Designing a minibinder against a bacterial secondary thiamine-phosphate synthase enzyme

Target sequence: MQTWSKTLTVATPGRGTTDISARVQAVVERSGVQQGLCNVFIHHTSASLIVCENADPQVREDLERFMARLIPDGDPILGHVDEGPDDMPSHVRSVLTATTLTFPVSRGRVPLGTWQGIYLWEHRRAGHGRKVTVTVQGETRMAR

Starting binder sequence: SRKWEIVKEAVRDMLEEGLYSEEQAKAAREALEKGPEAMKEFLEKYKKEGGLNEYADLLEFLR

Modelled complex:
Amino acid sequence: MQTWSKTLTVATPGRGTTDISARVQAVVERSGVQQGLCNVFIHHTSASLIVCENADPQVREDLERFMARLIPDGDPILGHVDEGPDDMPSHVRSVLTATTLTFPVSRGRVPLGTWQGIYLWEHRRAGHGRKVTVTVQGETRMAR
Amino acid sequence: SRKWEIVKEAVRDMLEEGLYSEEQAKAAREALEKGPEAMKEFLEKYKKEGGLNEYADLLEFLR
């Protein structure tokens, strides 16, 4: 049983999704783990993680539009306004999505489906440096 | 600047992750040494050559 962990910096240009699939897979590959689990944890409350279709960028554009309608910047129902109109909506979006994702590791990789990508979803309008920890745990030998 | 420090961290992480080809890794290290303008040139070049999606995001962030 081996455990490998790496914290990544992801530079986000603003509100939107960043494909981090290749970076997650690189950590898994460097871990040498052949079968086990991969945990991805984001160290923020205004950005989150999703698994989403990776073929048509319109899918992620539609998700953003849906979320913007659901919890608009400056929504008068929100009382926390000290950090600007997009801060509390970013927290709500993060609560509604994932702070952590766990994947199987098989044959030295996360076995993503053809259309699956792992994305960091930046909810603030300004760009940020976001921290994500990838932890891989399992066996370095294939199970029989 | 704060943006430059963040970009440097991200690029260093990607180097440690093994995501760059040998040629790209050498260019990335040179850009880290030379500064943000050299980094923009590196990112522009490899974005156009069908590099990682992260090149476009890093370039946009650095601007």

All structures and binding outcomes here were predicted by computation, and none was measured in an assay.

1. For the D13Y and E54L variant, predicted binding deteriorated sharply relative to the starting design, which served as the template. In the binder's first helix, Asp13 had formed a salt bridge with target Lys6 and hydrogen bonds to Thr9, including its backbone. Glu54, in the fourth helix, had rested against target Arg23. The variant had no reliable pose, perhaps because a bulky, neutral tyrosine could not reproduce the aspartate's bonds.

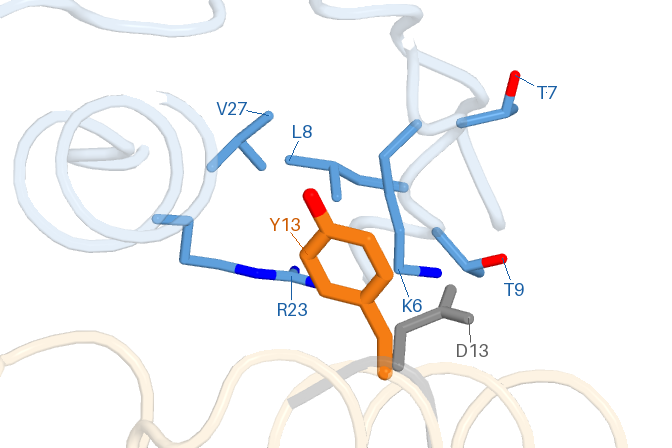
D13Y laid onto the earlier pose near target Lys6 and Thr9, with the old side chain gray, the new one orange and target residues blue. These views use one predicted model apiece and draw its polar contacts as dashes; the text follows the consensus of the predictions, so the two can differ.

2. According to the model, E17F, L19Q and N53G likely diminished binding greatly. The binder's Glu17 had touched target Leu8 and paired with Arg23, while Leu19, in the following loop, had covered target Ala22, Arg23 and Ala26. Asn53 had only grazed target Asp19. No dependable pose emerged. Removing both a charge and a hydrophobic contact beside one target helix was a plausible cause.

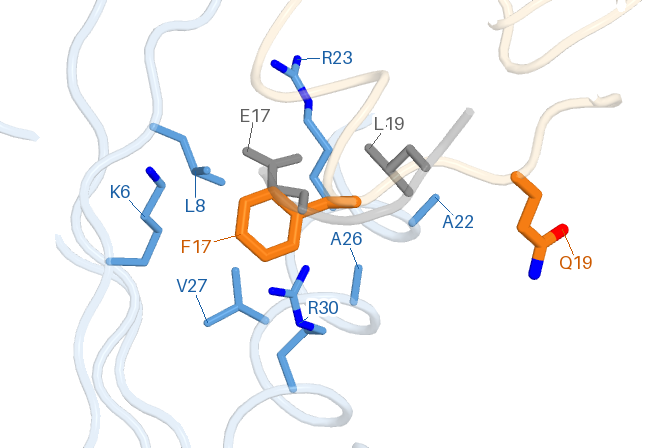
E17F and L19Q near target Leu8, Ala22, Arg23 and Ala26.

3. The M14I and Y55D variant looked like a better binder in the prediction and became the template. In the first helix, Ile14 lay against target Arg23 as methionine had, and position 55 made no lasting target contact with either residue. Elsewhere, binder Glu54 gained a salt bridge with Arg23, and Glu17 reached target Lys6. The stiffer isoleucine may have helped organize this region, but the two mutations were not separated.

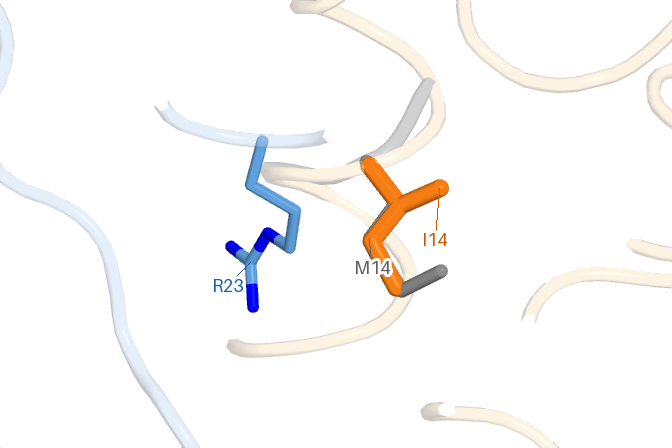
M14I beside target Arg23.

4. Once E9I and F61H were made, the modeled interaction was severely undermined. Glu9, in the binder's first helix, had touched target Thr9 and paired with Lys131. Phe61, in the fourth, had nestled among target Ala11, Pro13, Gly127 and His128. The variant could not be placed with confidence. Isoleucine offered no charge and histidine a smaller, more polar ring, so either could have been responsible.

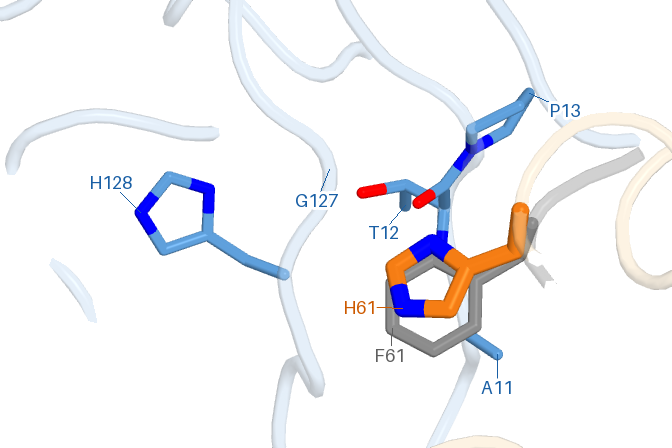
F61H among target Ala11, Pro13, Gly127 and His128.

5. Modeled next were K47A, N53S and L58M, which appeared to enhance binding and were carried forward. Position 47, in the binder's third helix, had no steady hold on the target. In the fourth helix, positions 53 and 58 only brushed target Asp19 and Ala11, respectively, both before and after. The contacts did not explain the gain.

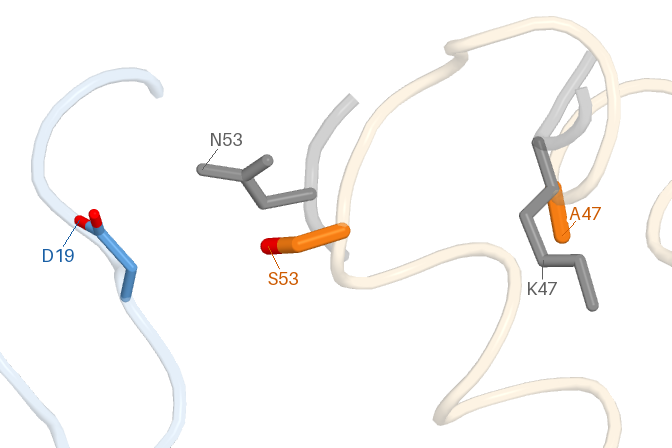
N53S and K47A, with target Asp19.

6. For the E54L and D57E variant, binding probably persisted unchanged, and the template was kept. Leu54 still leaned on target Arg23 but lost the glutamate's salt bridge and its contact with Thr18. Nearby in the fourth helix, the longer Glu57 kept the aspartate's contact with target Pro13 and hydrogen bond to Thr18, and added packing on Thr18. The salt bridge thus seemed dispensable here, which cast more suspicion on D13Y in the first variant.

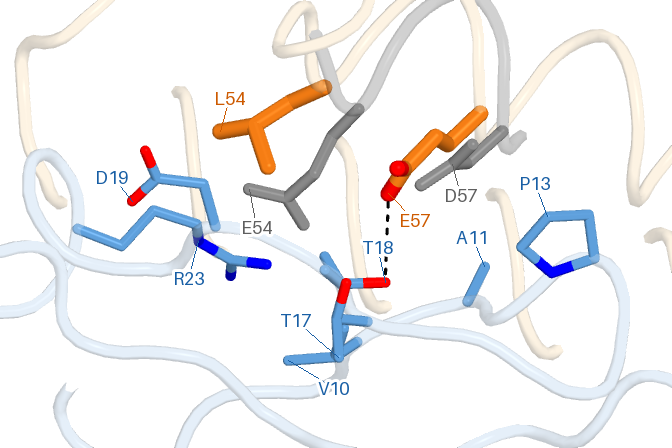
D57E and E54L near target Pro13, Thr18 and Arg23.

7. From what the model said, L19Y and S53N likely weakened binding a great deal. In the binder's loop, Tyr19 touched target Ala22 and Ala26 but lost the leucine's contact with Arg23. Asn53 pressed more closely on target Asp19, and binder Glu17 reached target Val27, to no overall benefit. Since asparagine had been present in earlier templates, a poor fit of the large ring against the helix seemed the likelier cause.

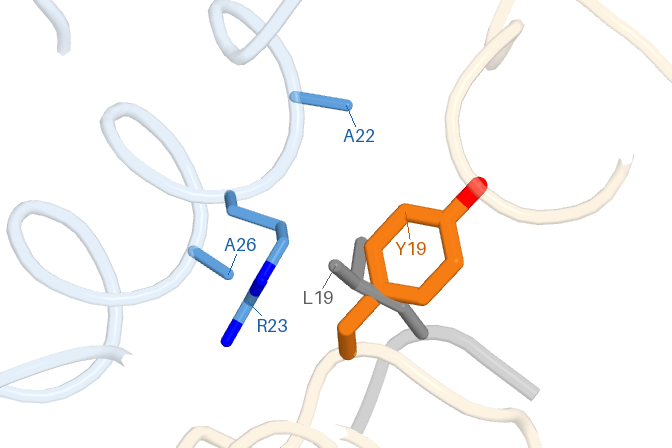
L19Y beside target Ala22, Arg23 and Ala26.

8. The G50N and D57E variant looked neither better nor worse than the template in the model and was not adopted. Position 50, in a binder loop, made no persistent target contact either way. Glu57 again added packing on target Thr18 while keeping the hydrogen bond and the Pro13 contact, suggesting that either acid suited this spot.

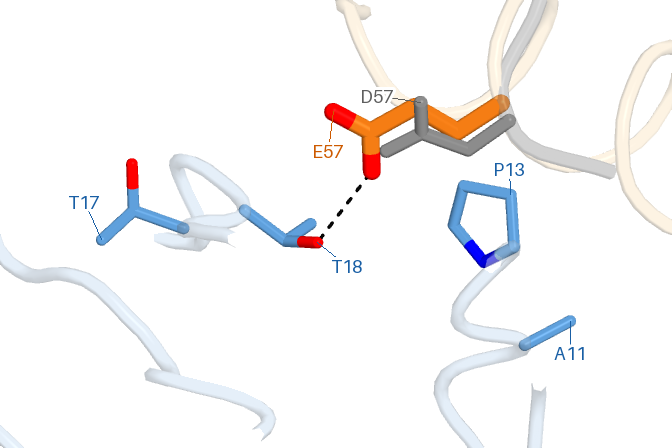
D57E near target Pro13 and Thr18.

9. With I14L and E54H in place, the predicted interaction was weakened. Leu14 met target Arg23 as isoleucine had. His54 also touched Arg23, but exchanged the salt bridge and Thr18 contact for a hydrogen bond to the backbone of target Asp19. Losing that bridge had been tolerated in variant 6, so the histidine's shape or the altered branching at position 14 may have mattered more.

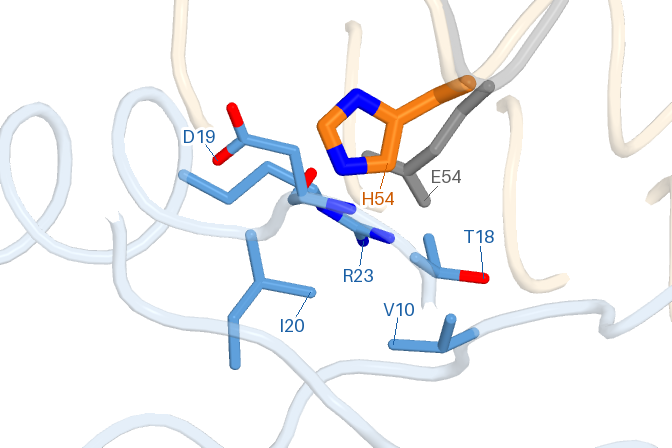
E54H near target Thr18, Asp19 and Arg23.

10. The model of D57S with M58F indicated greatly impaired binding. The short Ser57 still touched target Pro13 but no longer hydrogen-bonded to Thr18, while Phe58 packed against target Ala11, which methionine had only skimmed. Serine may have left too little contact near Thr18, or the rigid ring may have crowded the binder's fourth helix.

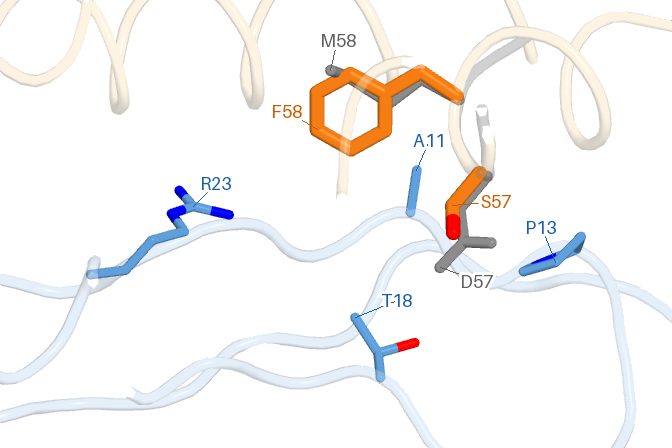
D57S and M58F near target Ala11, Pro13 and Thr18.

11. For the I6T and E54Q variant, binding probably stayed about the same, so the template stood. In the first helix, the smaller Thr6 kept target Ala11 but lost Gly129. Gln54 still lay against target Thr18 and Arg23, replacing the salt bridge with hydrogen bonds to Arg23 and the Asp19 backbone, while binder Asp57 lost its bond to Thr18. A neutral residue again seemed acceptable at position 54.

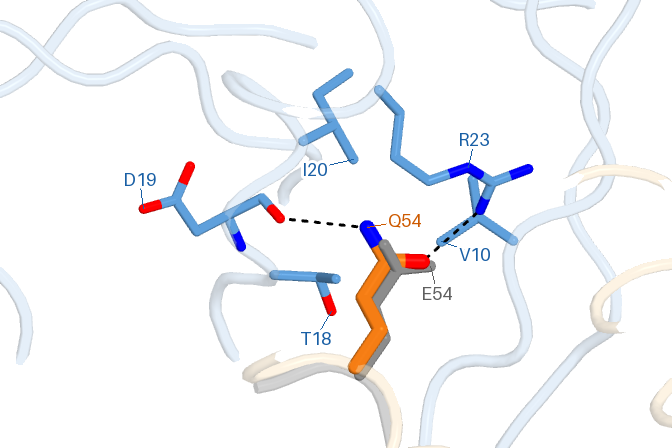
E54Q near target Thr18, Asp19 and Arg23.

12. By the model's account, A56V, D57E and M58A likely reduced binding drastically. Position 56 had no steady target contact, Glu57 behaved as before, and Ala58, like methionine, barely met target Ala11. Binder Glu60, however, lost its contact with target Pro13. Because D57E had twice been tolerated, the others were the likelier causes: valine favors helices less than alanine does, and shortening Met58 may have removed support for the fourth helix.

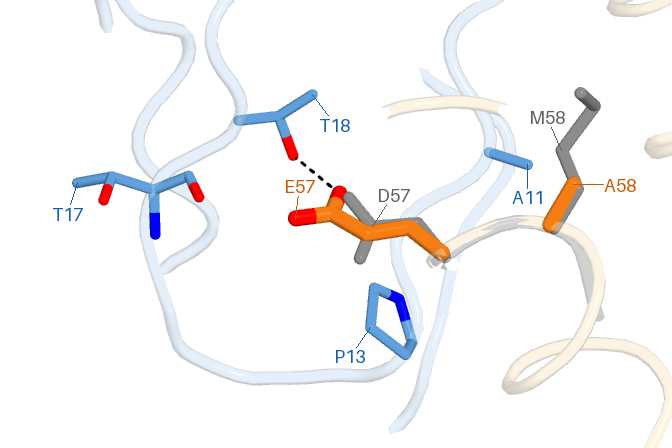
D57E and M58A near target Ala11, Pro13 and Thr18.

13. The R2E and Y46M variant was predicted to be a better binder and took over as the template. Neither position, in the binder's first and third helices respectively, engaged the target consistently before or after. Any effect was presumably indirect, perhaps through overall charge or internal packing.

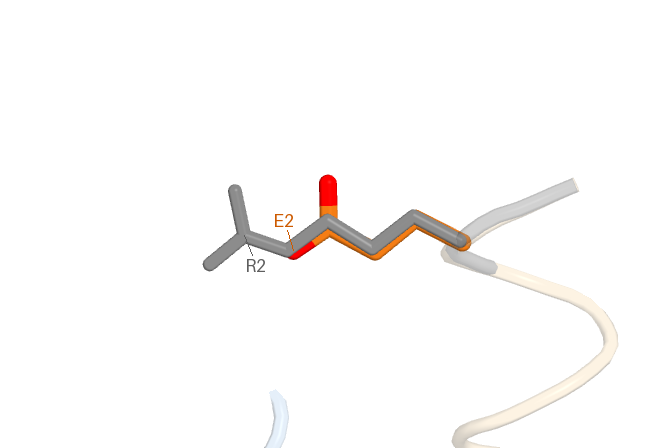
R2E, with no target residue close enough to be drawn.

14. Once E17A and L19N were made, the computed interaction weakened. Binder Glu17 had formed salt bridges with target Lys6 and Arg23, whereas alanine only grazed Ala26 and Arg30. Asn19 traded the leucine's packing on the target helix for a hydrogen bond to the Ala22 backbone. Binder Asp13 picked up Arg23 but lost a hydrogen bond to target Thr9, and binder Ala10 lost Thr9 too. The new polar contacts apparently did not repay these losses.

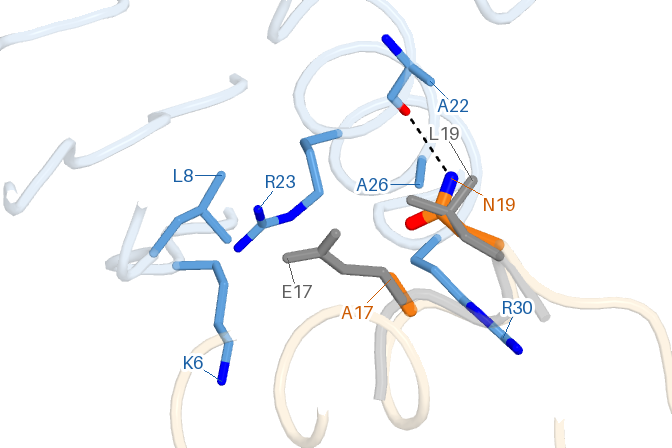
E17A and L19N near target Lys6, Ala22, Arg23 and Ala26.

15. When E9Q and D13K were modeled, they appeared to impair binding severely, leaving no trustworthy pose. Both binder acids had hydrogen-bonded to target Thr9, with Glu9 also pairing with Lys131 and Asp13 with Lys6. Neutralizing one charge and reversing the other probably made the first helix a poor match for these lysine-bearing strands.

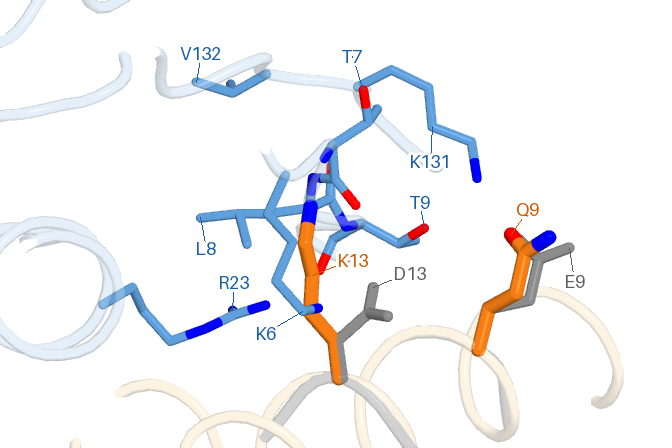
D13K and E9Q laid onto the earlier pose near target Lys6, Thr9 and Lys131.

16. For the E54D and D57M variant, binding probably improved, and it became the template. The shorter Asp54 kept the salt bridge with target Arg23 but left Thr18. Met57 gave up the hydrogen bond to Thr18 and instead packed on both it and target Pro13, a surface plausibly suited to a flexible, nonpolar chain. Binder Glu17 gained contact with target Leu8 but lost its Lys6 salt bridge, and Phe61 lost target Thr12. Neither mutation could be credited alone.

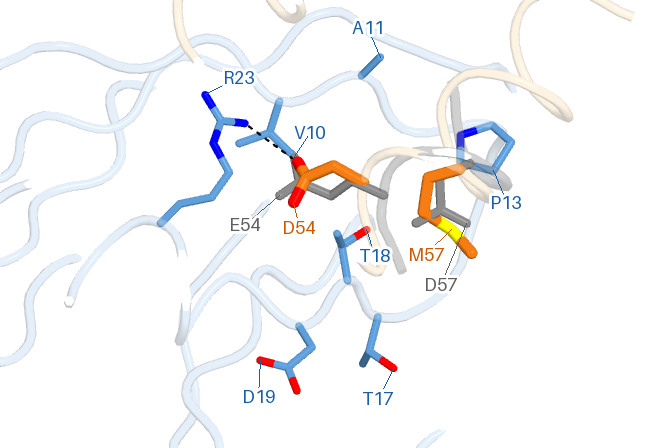
E54D and D57M near target Pro13, Thr18 and Arg23.

17. The model suggested that D13F, E16L and L52S greatly diminished binding, and no convincing pose was found. Phenylalanine could not make the bonds of binder Asp13 to target Lys6 and Thr9, and Leu16 removed the first helix's other salt bridge to Lys6. Leu52, in a loop, had only brushed target Ala22. As in variants 1 and 15, losing the acid at position 13 was a likely contributor.

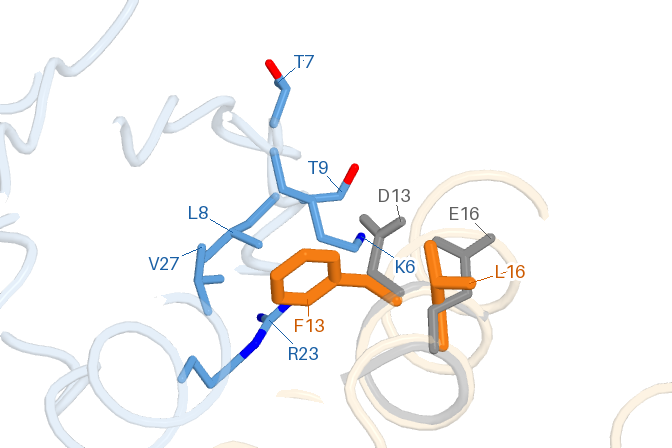
D13F and E16L laid onto the earlier pose near target Lys6 and Thr9.

18. The D13E, L19V and S53I variant looked like a worse binder than the template in the prediction. Glu13 kept the hydrogen bonds to target Thr9 and added packing on Leu8 and Thr9, but paired with Arg23 instead of Lys6. The shorter Val19 barely reached target Ala22 and Ala26, and Ile53 lost the serine's contact with target Asp19. Binder Phe61 regained target Thr12, while Glu17 lost Leu8 and Asp54 lost its packing on Arg23. Keeping an acid at position 13 may have preserved the pose, while packing along the target helix suffered.

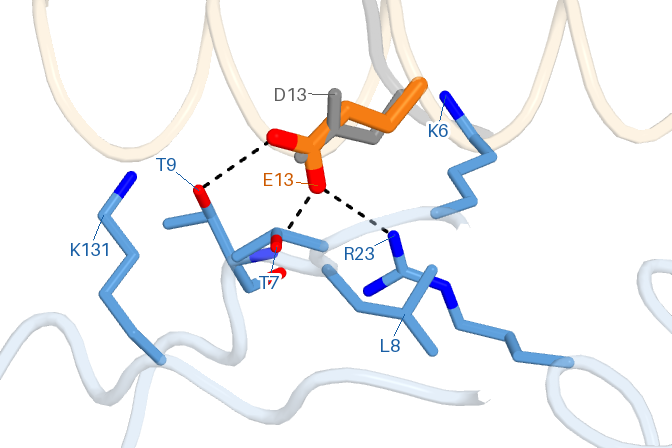
D13E near target Lys6, Leu8, Thr9 and Arg23.

The best design was variant 16, which carried R2E, M14I, Y46M, K47A, N53S, E54D, Y55D, D57M and L58M. It had a confidently modeled interface and was predicted to bind far better than the starting design.

Final binder sequence: SEKWEIVKEAVRDILEEGLYSEEQAKAAREALEKGPEAMKEFLEKMAKEGGLSDDAMMLEFLR

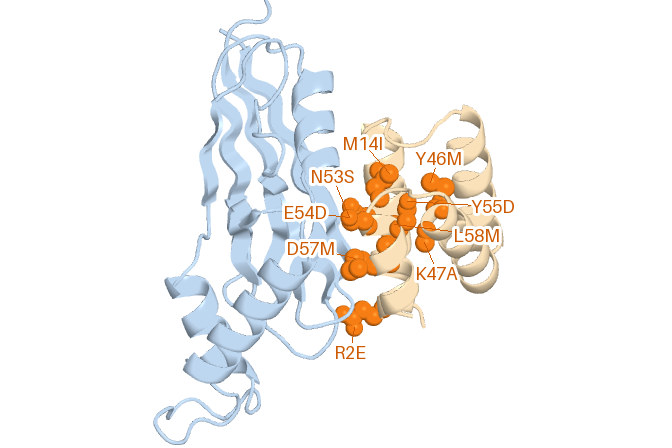
The final complex, with the target pale blue, the binder pale orange and side chains that differ from the start as orange spheres.

Although mutations were always tested in groups, the predictions favored a consistent arrangement. The binder's first helix needed acids: Glu9 for target Lys131, Asp13 for Lys6 and Thr9, Glu16 for Lys6, and Glu17 for Arg23. Hydrophobic packing came from binder Ile14 on Arg23, Leu19 on the target helix from Ala22 to Ala26, and Phe61 among target Ala11, Pro13, Gly127 and His128. In the fourth helix, the preferred combination was a small Ser53, Asp54 facing Arg23, Met57 across Pro13 and Thr18, and Met58 beside it, although position 54 tolerated leucine or glutamine and position 57 either acid.

The predictions argued against aromatic or positive residues at position 13, against removing the neighboring acids, and against polar, shorter or aromatic replacements for Leu19. Variants with histidine at 54 or 61, serine at 57, or phenylalanine or alanine at 58 also fared poorly. Extra contacts alone did not ensure better predicted binding, and some gains came from positions that scarcely touched the target.